# Minibinder replacements against a methylated-DNA-[protein]-cysteine S-methyltransferase DNA binding domain-containing protein

Target sequence: MKKSGPPGTYEIIWETVRLIPRGRVASYGQVAVEAGLPGQARLVGYALHALPPSSGVPWHRVINSQGKISLPPGSPAYSRQRLLLQREGIVLEDGKIDMKRYGWLRKMHIR

Starting binder, the first template: SEEEQEAELERMFEEMSEEEVLEELARRAKEKYGDNPEMMKWVEDLIKNDDLDETLFILFFFLQ

Predicted complex (target, then binder):
Amino acid sequence: MKKSGPPGTYEIIWETVRLIPRGRVASYGQVAVEAGLPGQARLVGYALHALPPSSGVPWHRVINSQGKISLPPGSPAYSRQRLLLQREGIVLEDGKIDMKRYGWLRKMHIR
Amino acid sequence: SEEEQEAELERMFEEMSEEEVLEELARRAKEKYGDNPEMMKWVEDLIKNDDLDETLFILFFFLQ
């Protein structure tokens, strides 16, 4: 078995991310809480990093707790995530998303 | 591989506190990207993140 976590855990996280509606975002920590894994933001990161190609999981809707894309600015992956978010009507101002406006409204406090 | 990267980061936590891991990853970032002001600003902003667990994941995977 893998040391970083059992395979079913990643699938639970992926299914949780699928619940984020179009036009909304969630932090890694919020996804962790919704997946039943409070305090496991790192594990959410691992699961998203391990996504199979063509999964259809809306990974672009997951951002960091500062309301920012977690990828380095200027990287191709940053640009791709920013584009996907913009296509959903999400506005980034100075690289930051207004979590009060765009945050997933489940039970998680957004910083 | 992702599995090897995950295992390496978890191994660091077995031997180091979260704060020590952050300091080591910041040191690696400066060594690799010290001549790139935009990258170093990104690292510094990320270190100010209140969610240390999230920061450590992000730094580890993007310093590779």

All structures and outcomes here were predicted by computer, and none was measured.

## p.Ile58Tyr

The replacement p.Ile58Tyr, in binder helix 4, was predicted to weaken binding. Ile58 had rested against target Ser70, whereas the mutant could not be placed reliably on the target. The larger ring may have lacked room. The template kept isoleucine.

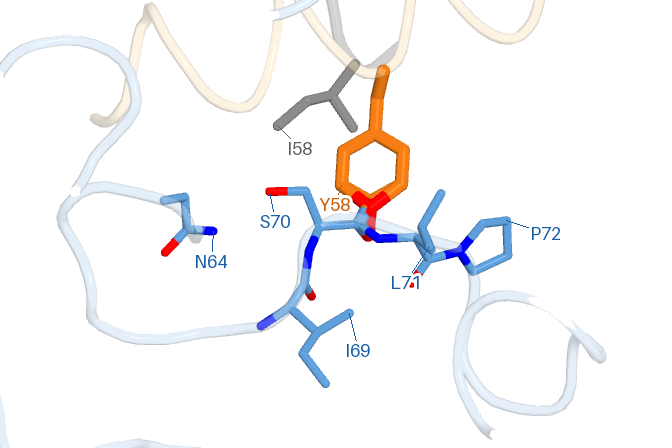
Binder p.Ile58Tyr near target Ser70, Leu71 and Pro72, with the old side chain gray, the new one orange and target residues blue. Only one of the repeated predictions is pictured each time, with dashes for its possible hydrogen bonds; only those that persist from model to model count as bonds in the text.

## p.Phe13Leu

In helix 1, p.Phe13Leu was predicted to strengthen binding greatly. Both side chains lay against target Arg42, so the contacts did not explain the gain. The smaller leucine perhaps fitted better along the arginine's hydrocarbon stem. This mutant became the template.

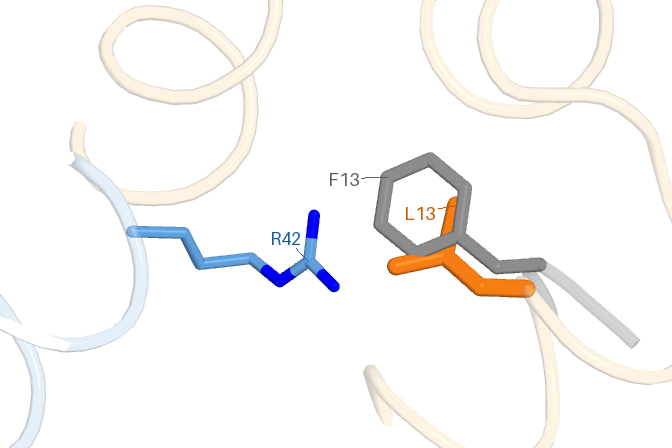
Binder p.Phe13Leu beside target Arg42.

## p.Glu6Ile

Predicted binding was essentially unchanged by p.Glu6Ile in helix 1. Glu6 had hydrogen-bonded to target Tyr10 and touched target Tyr46, and isoleucine kept only the latter contact. Nonpolar packing on that ring may have offset the lost bond. The template stayed as it was.

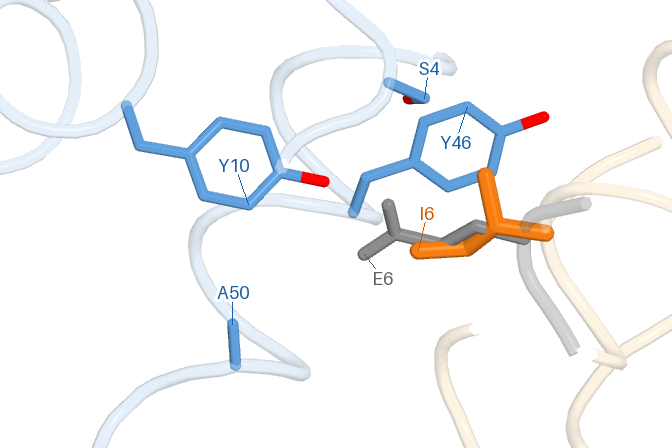
Binder p.Glu6Ile with target Tyr10 and Tyr46.

## p.Met39Arg and p.Phe57Asp

Together, p.Met39Arg and p.Phe57Asp were predicted to weaken binding severely. Met39 in helix 3 had met target Pro72, while Phe57 in helix 4 had covered target Tyr28, Arg42, Gly45, Tyr46 and His49. The mutant gave no trustworthy bound arrangement and was dropped. Putting charges at two packing sites was probably costly, although their shares could not be separated.

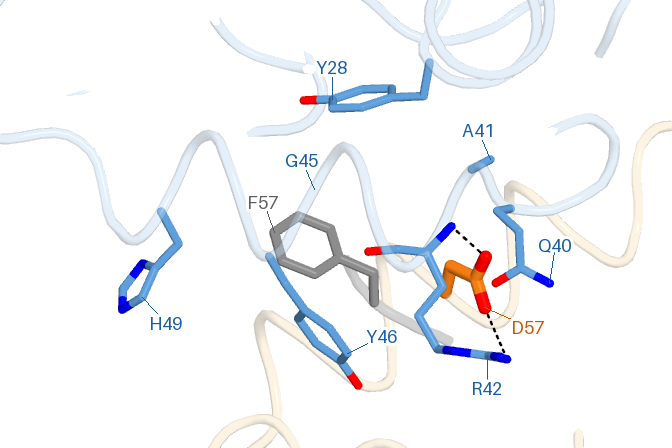
Binder p.Phe57Asp among target Tyr28, Arg42, Gly45, Tyr46 and His49.

## p.Glu6Ile and p.Leu9Phe

Pairing p.Glu6Ile with p.Leu9Phe in helix 1 was predicted to weaken binding sharply. Ile6 again lacked the bond to target Tyr10. Phe9 kept leucine's contacts with target Arg42 and Tyr46, but binder Phe57 lost touch with target His49. Because p.Glu6Ile alone had been neutral, the added bulk at position 9 was the likelier cause. Neither replacement was kept.

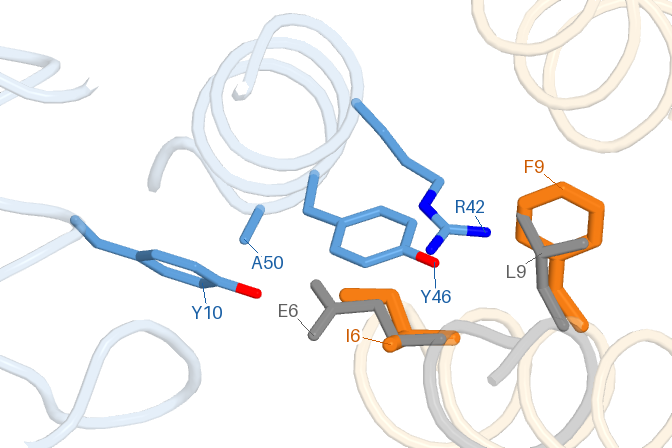
Binder p.Glu6Ile and p.Leu9Phe near target Tyr10, Arg42 and Tyr46.

## p.Met40Ile and p.Asn49Gly

The mutant carrying p.Met40Ile and p.Asn49Gly was predicted to bind about as well as the template. Position 40 in helix 3 had no consistent target contact with either side chain. Loop residue Asn49 had hydrogen-bonded to target Ser65 and leaned on target Gln66, while glycine only grazed Gln66. That bond therefore seemed dispensable. The template was retained.

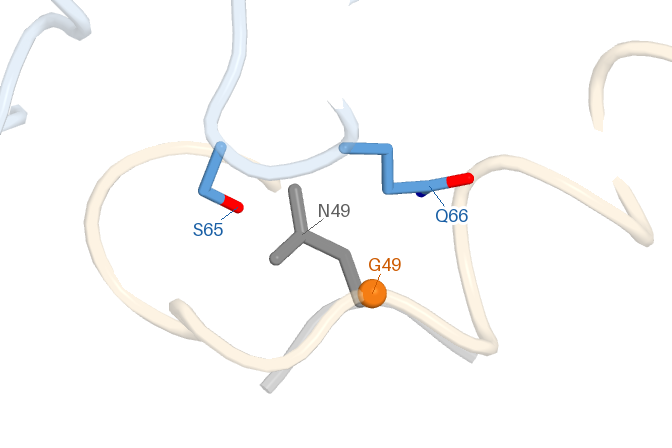
Binder p.Asn49Gly beside target Ser65 and Gln66.

## p.Glu54Trp

With p.Glu54Trp in helix 4, binding was predicted to weaken greatly. Glu54 had nestled against target Tyr28, Asn64 and Ser65, hydrogen-bonding to both the backbone and side chain of that serine. The mutant's placement was uncertain, but a bulky indole presumably could not stand in for a carboxylate as a hydrogen-bond acceptor. Glutamate stayed.

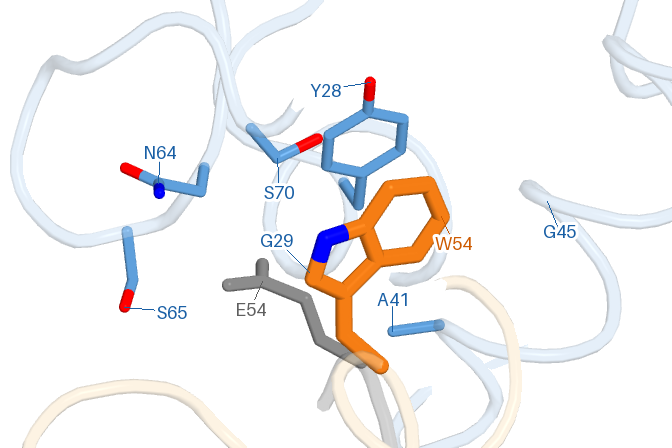
Binder p.Glu54Trp with target Tyr28, Asn64 and Ser65.

## p.Glu2Leu and p.Glu6Ile

The combination of p.Glu2Leu and p.Glu6Ile was predicted to strengthen binding. Near the start of helix 1, Glu2 had touched target His49, and leucine reached target Ala50 as well. Ile6 remained on target Tyr46 without the Tyr10 bond, and binder Phe62 gained contact with His49. Since p.Glu6Ile alone had made little difference, the gain probably came from leucine's broader nonpolar packing, perhaps helped by Ile6. Both replacements entered the template.

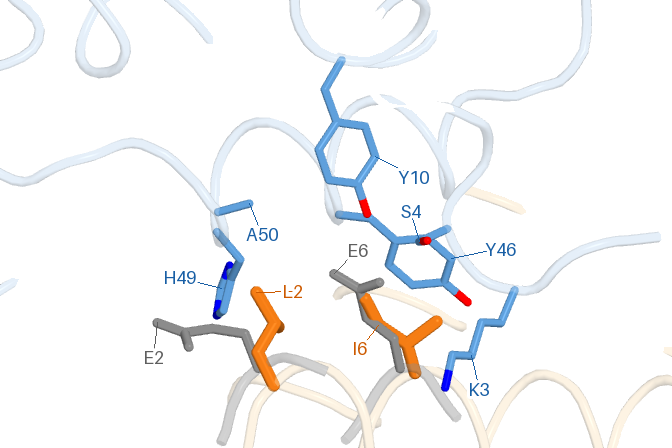
Binder p.Glu2Leu and p.Glu6Ile near target Tyr10, Tyr46, His49 and Ala50.

## p.Glu38Asn

In helix 3, p.Glu38Asn left predicted binding about the same. Neither residue engaged the target consistently, which suggested that the charge mattered little there. The replacement was not carried forward.

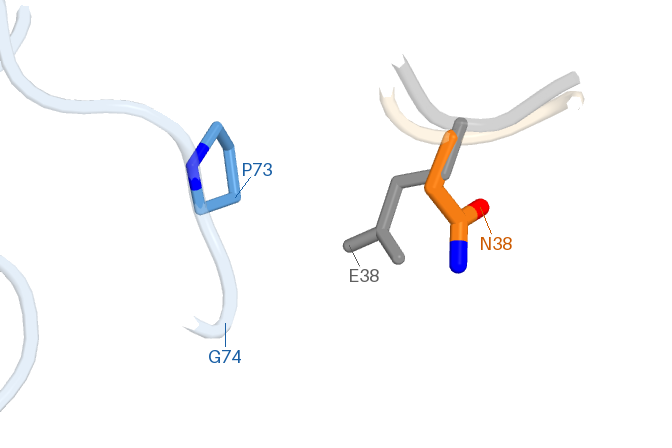
Binder p.Glu38Asn with target Pro73 and Gly74.

## p.Phe57Met

Binding was predicted to strengthen with p.Phe57Met in helix 4. Methionine kept the contacts with target Tyr28, Arg42, Gly45 and Tyr46 but gave up His49. Binder Trp42 gained a hydrogen bond to the backbone of target Leu71, while binder Phe62 lost contact with target His49 and Leu71. A flexible, still nonpolar chain may have let the surrounding interface settle better. This mutant became the template.

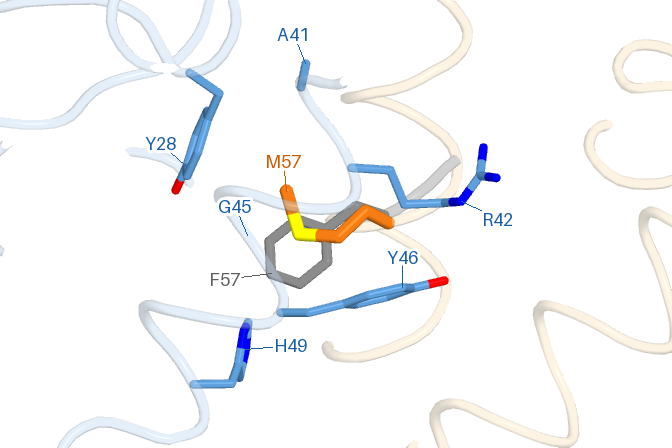
Binder p.Phe57Met among target Tyr28, Arg42, Gly45, Tyr46 and His49.

## p.Leu9Phe and p.Met57Phe

Combining p.Leu9Phe with the reversal p.Met57Phe was predicted to weaken binding substantially. Phe9 still met target Arg42 and Tyr46, whereas Phe57 exchanged target Tyr46 for Ala41. Binder Asp53 lost its hydrogen bonds to the backbones of target Ala41 and Arg42, along with its packing against Arg42. The two rings may have crowded this patch, though neither could be blamed alone. The template kept Leu9 and Met57.

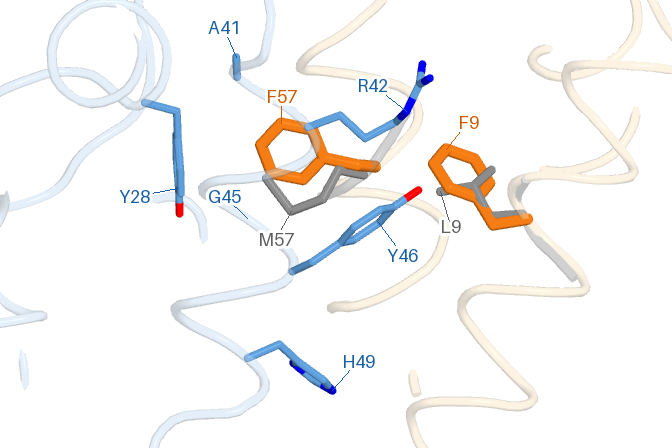
Binder p.Leu9Phe and p.Met57Phe around target Ala41, Arg42 and Tyr46.

## p.Asn49Tyr

The loop replacement p.Asn49Tyr was predicted to weaken binding. Tyrosine stayed against target Gln66 but lacked the hydrogen bond to target Ser65, and the backbone of binder Asp45 lost its bond to Gln66. The glycine mutant had tolerated losing the Ser65 bond, so disturbance by the large ring was the more plausible cause. Asn49 remained.

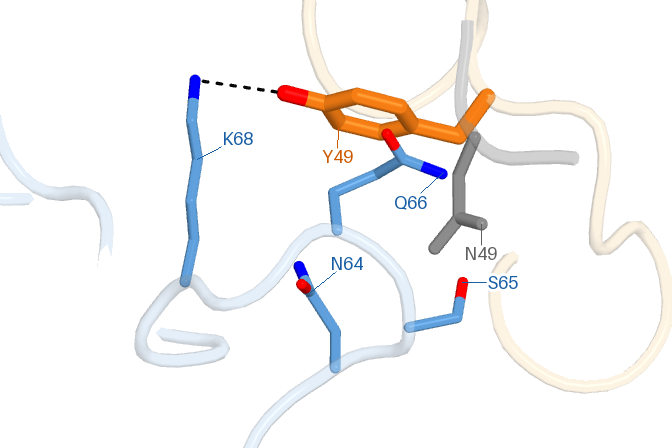
Binder p.Asn49Tyr beside target Ser65 and Gln66.

## p.Glu54Leu

A large weakening of binding was predicted for p.Glu54Leu. Leucine still touched target Tyr28 and Asn64 but made neither hydrogen bond to target Ser65. Binder Asp45 also lost its bond to target Gln66, and binder Met57 its contact with Tyr28. Taken with the tryptophan mutant, this suggested that packing could not substitute for glutamate's polar bonds. The mutant was discarded.

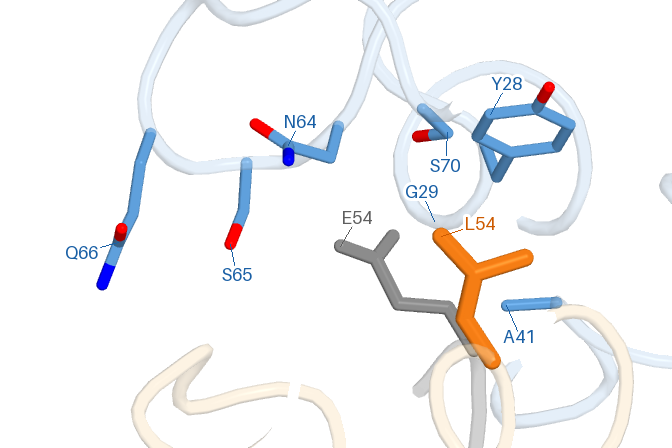
Binder p.Glu54Leu with target Tyr28, Asn64, Ser65 and Gln66.

## p.Asp50Asn

No appreciable change in binding was predicted for p.Asp50Asn. This loop position made no lasting target contact, whether charged or neutral. The template kept aspartate.

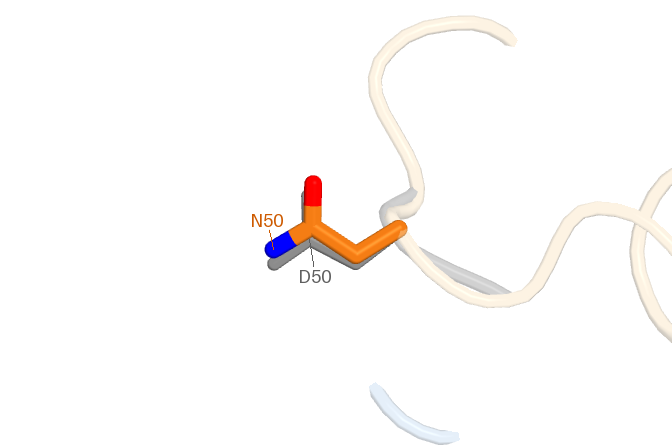
Binder p.Asp50Asn, with no target residue near enough to be drawn.

## p.Ile58Gln

In helix 4, p.Ile58Gln was predicted to weaken binding. Glutamine touched target Ser70 as isoleucine had, so the contacts offered no explanation. Alongside the tyrosine result, the loss hinted at a preference for a compact nonpolar side chain. Ile58 stayed.

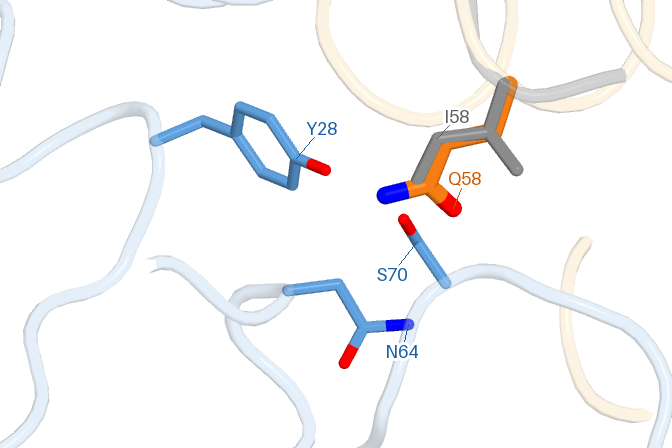
Binder p.Ile58Gln near target Tyr28, Asn64 and Ser70.

## p.Asp51Phe

Predicted binding held roughly steady with p.Asp51Phe. In the binder loop, Asp51 had only brushed target Ala41 and Ser65. Phenylalanine sat more fully against Ser65, but binder Glu54 lost contact with target Tyr28, possibly cancelling any benefit. The replacement was not adopted.

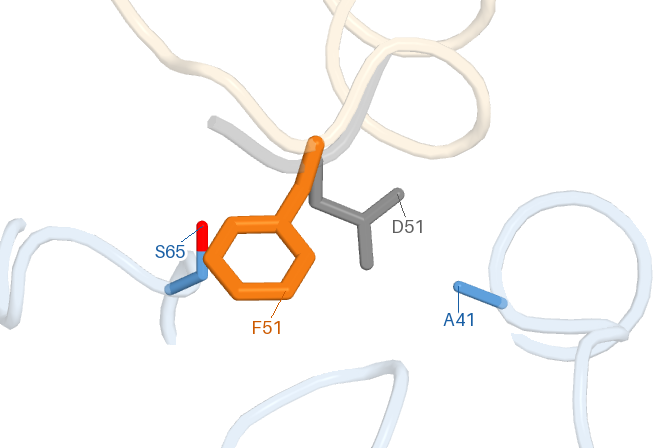
Binder p.Asp51Phe beside target Ala41 and Ser65.

## p.Phe62Met

Near the end of helix 4, p.Phe62Met was predicted to leave binding much the same. Both residues lay against target Pro72, and binder Trp42 added a contact with target Ser70. Either nonpolar side chain appeared adequate against the proline ring. The template was unchanged.

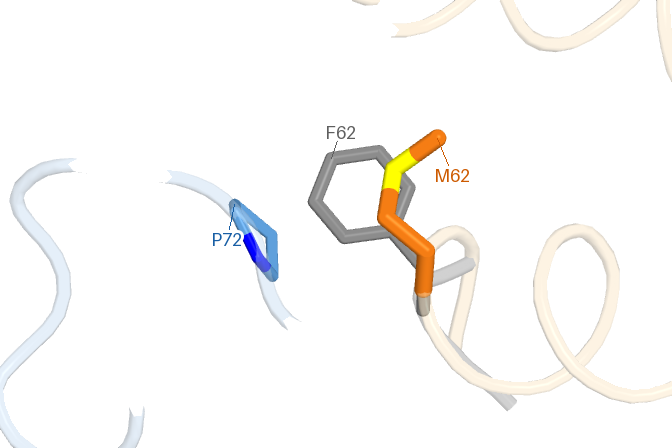
Binder p.Phe62Met beside target Pro72.

## The final template

The best design carried p.Glu2Leu, p.Glu6Ile, p.Phe13Leu and p.Phe57Met, which together were predicted to strengthen binding greatly over the starting binder.

Final sequence: SLEEQIAELERMLEEMSEEEVLEELARRAKEKYGDNPEMMKWVEDLIKNDDLDETLMILFFFLQ

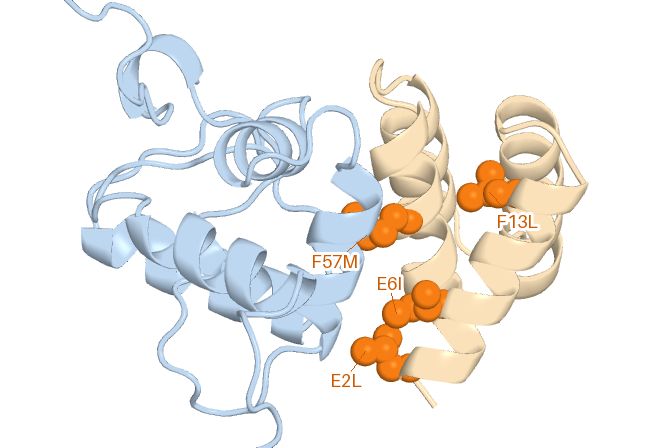
The final complex, with the target pale blue, the binder pale orange and side chains differing from the start as orange spheres.

## What the predictions favored

In binder helix 1, the predictions favored aliphatic side chains: Leu2 on target His49 and Ala50, Leu9 on target Arg42 and Tyr46, and Leu13 on Arg42. Position 6 accepted glutamate or isoleucine. In helix 4, they favored flexible, nonpolar Met57 across target Tyr28, Arg42, Gly45 and Tyr46, and compact Ile58 on target Ser70. Position 62 accepted phenylalanine or methionine.

The clearest polar preference was for binder Glu54, hydrogen-bonded to target Ser65. Binder Glu10 and Asp53 formed salt bridges with target Arg42, binder Trp42 covered target Leu71 to Pro73, and binder Phe61 met target Tyr46 and His49, although these four were never varied. Replacements at binder positions 38, 50 and 51 made little difference.

The predictions disfavored trading Glu54 for a hydrophobic residue, placing glutamine at 58, and introducing charges at 39 and 57 together. They also argued against aromatic rings at binder positions 13, 49 and 58, and probably at 9, where phenylalanine was tested only in pairs.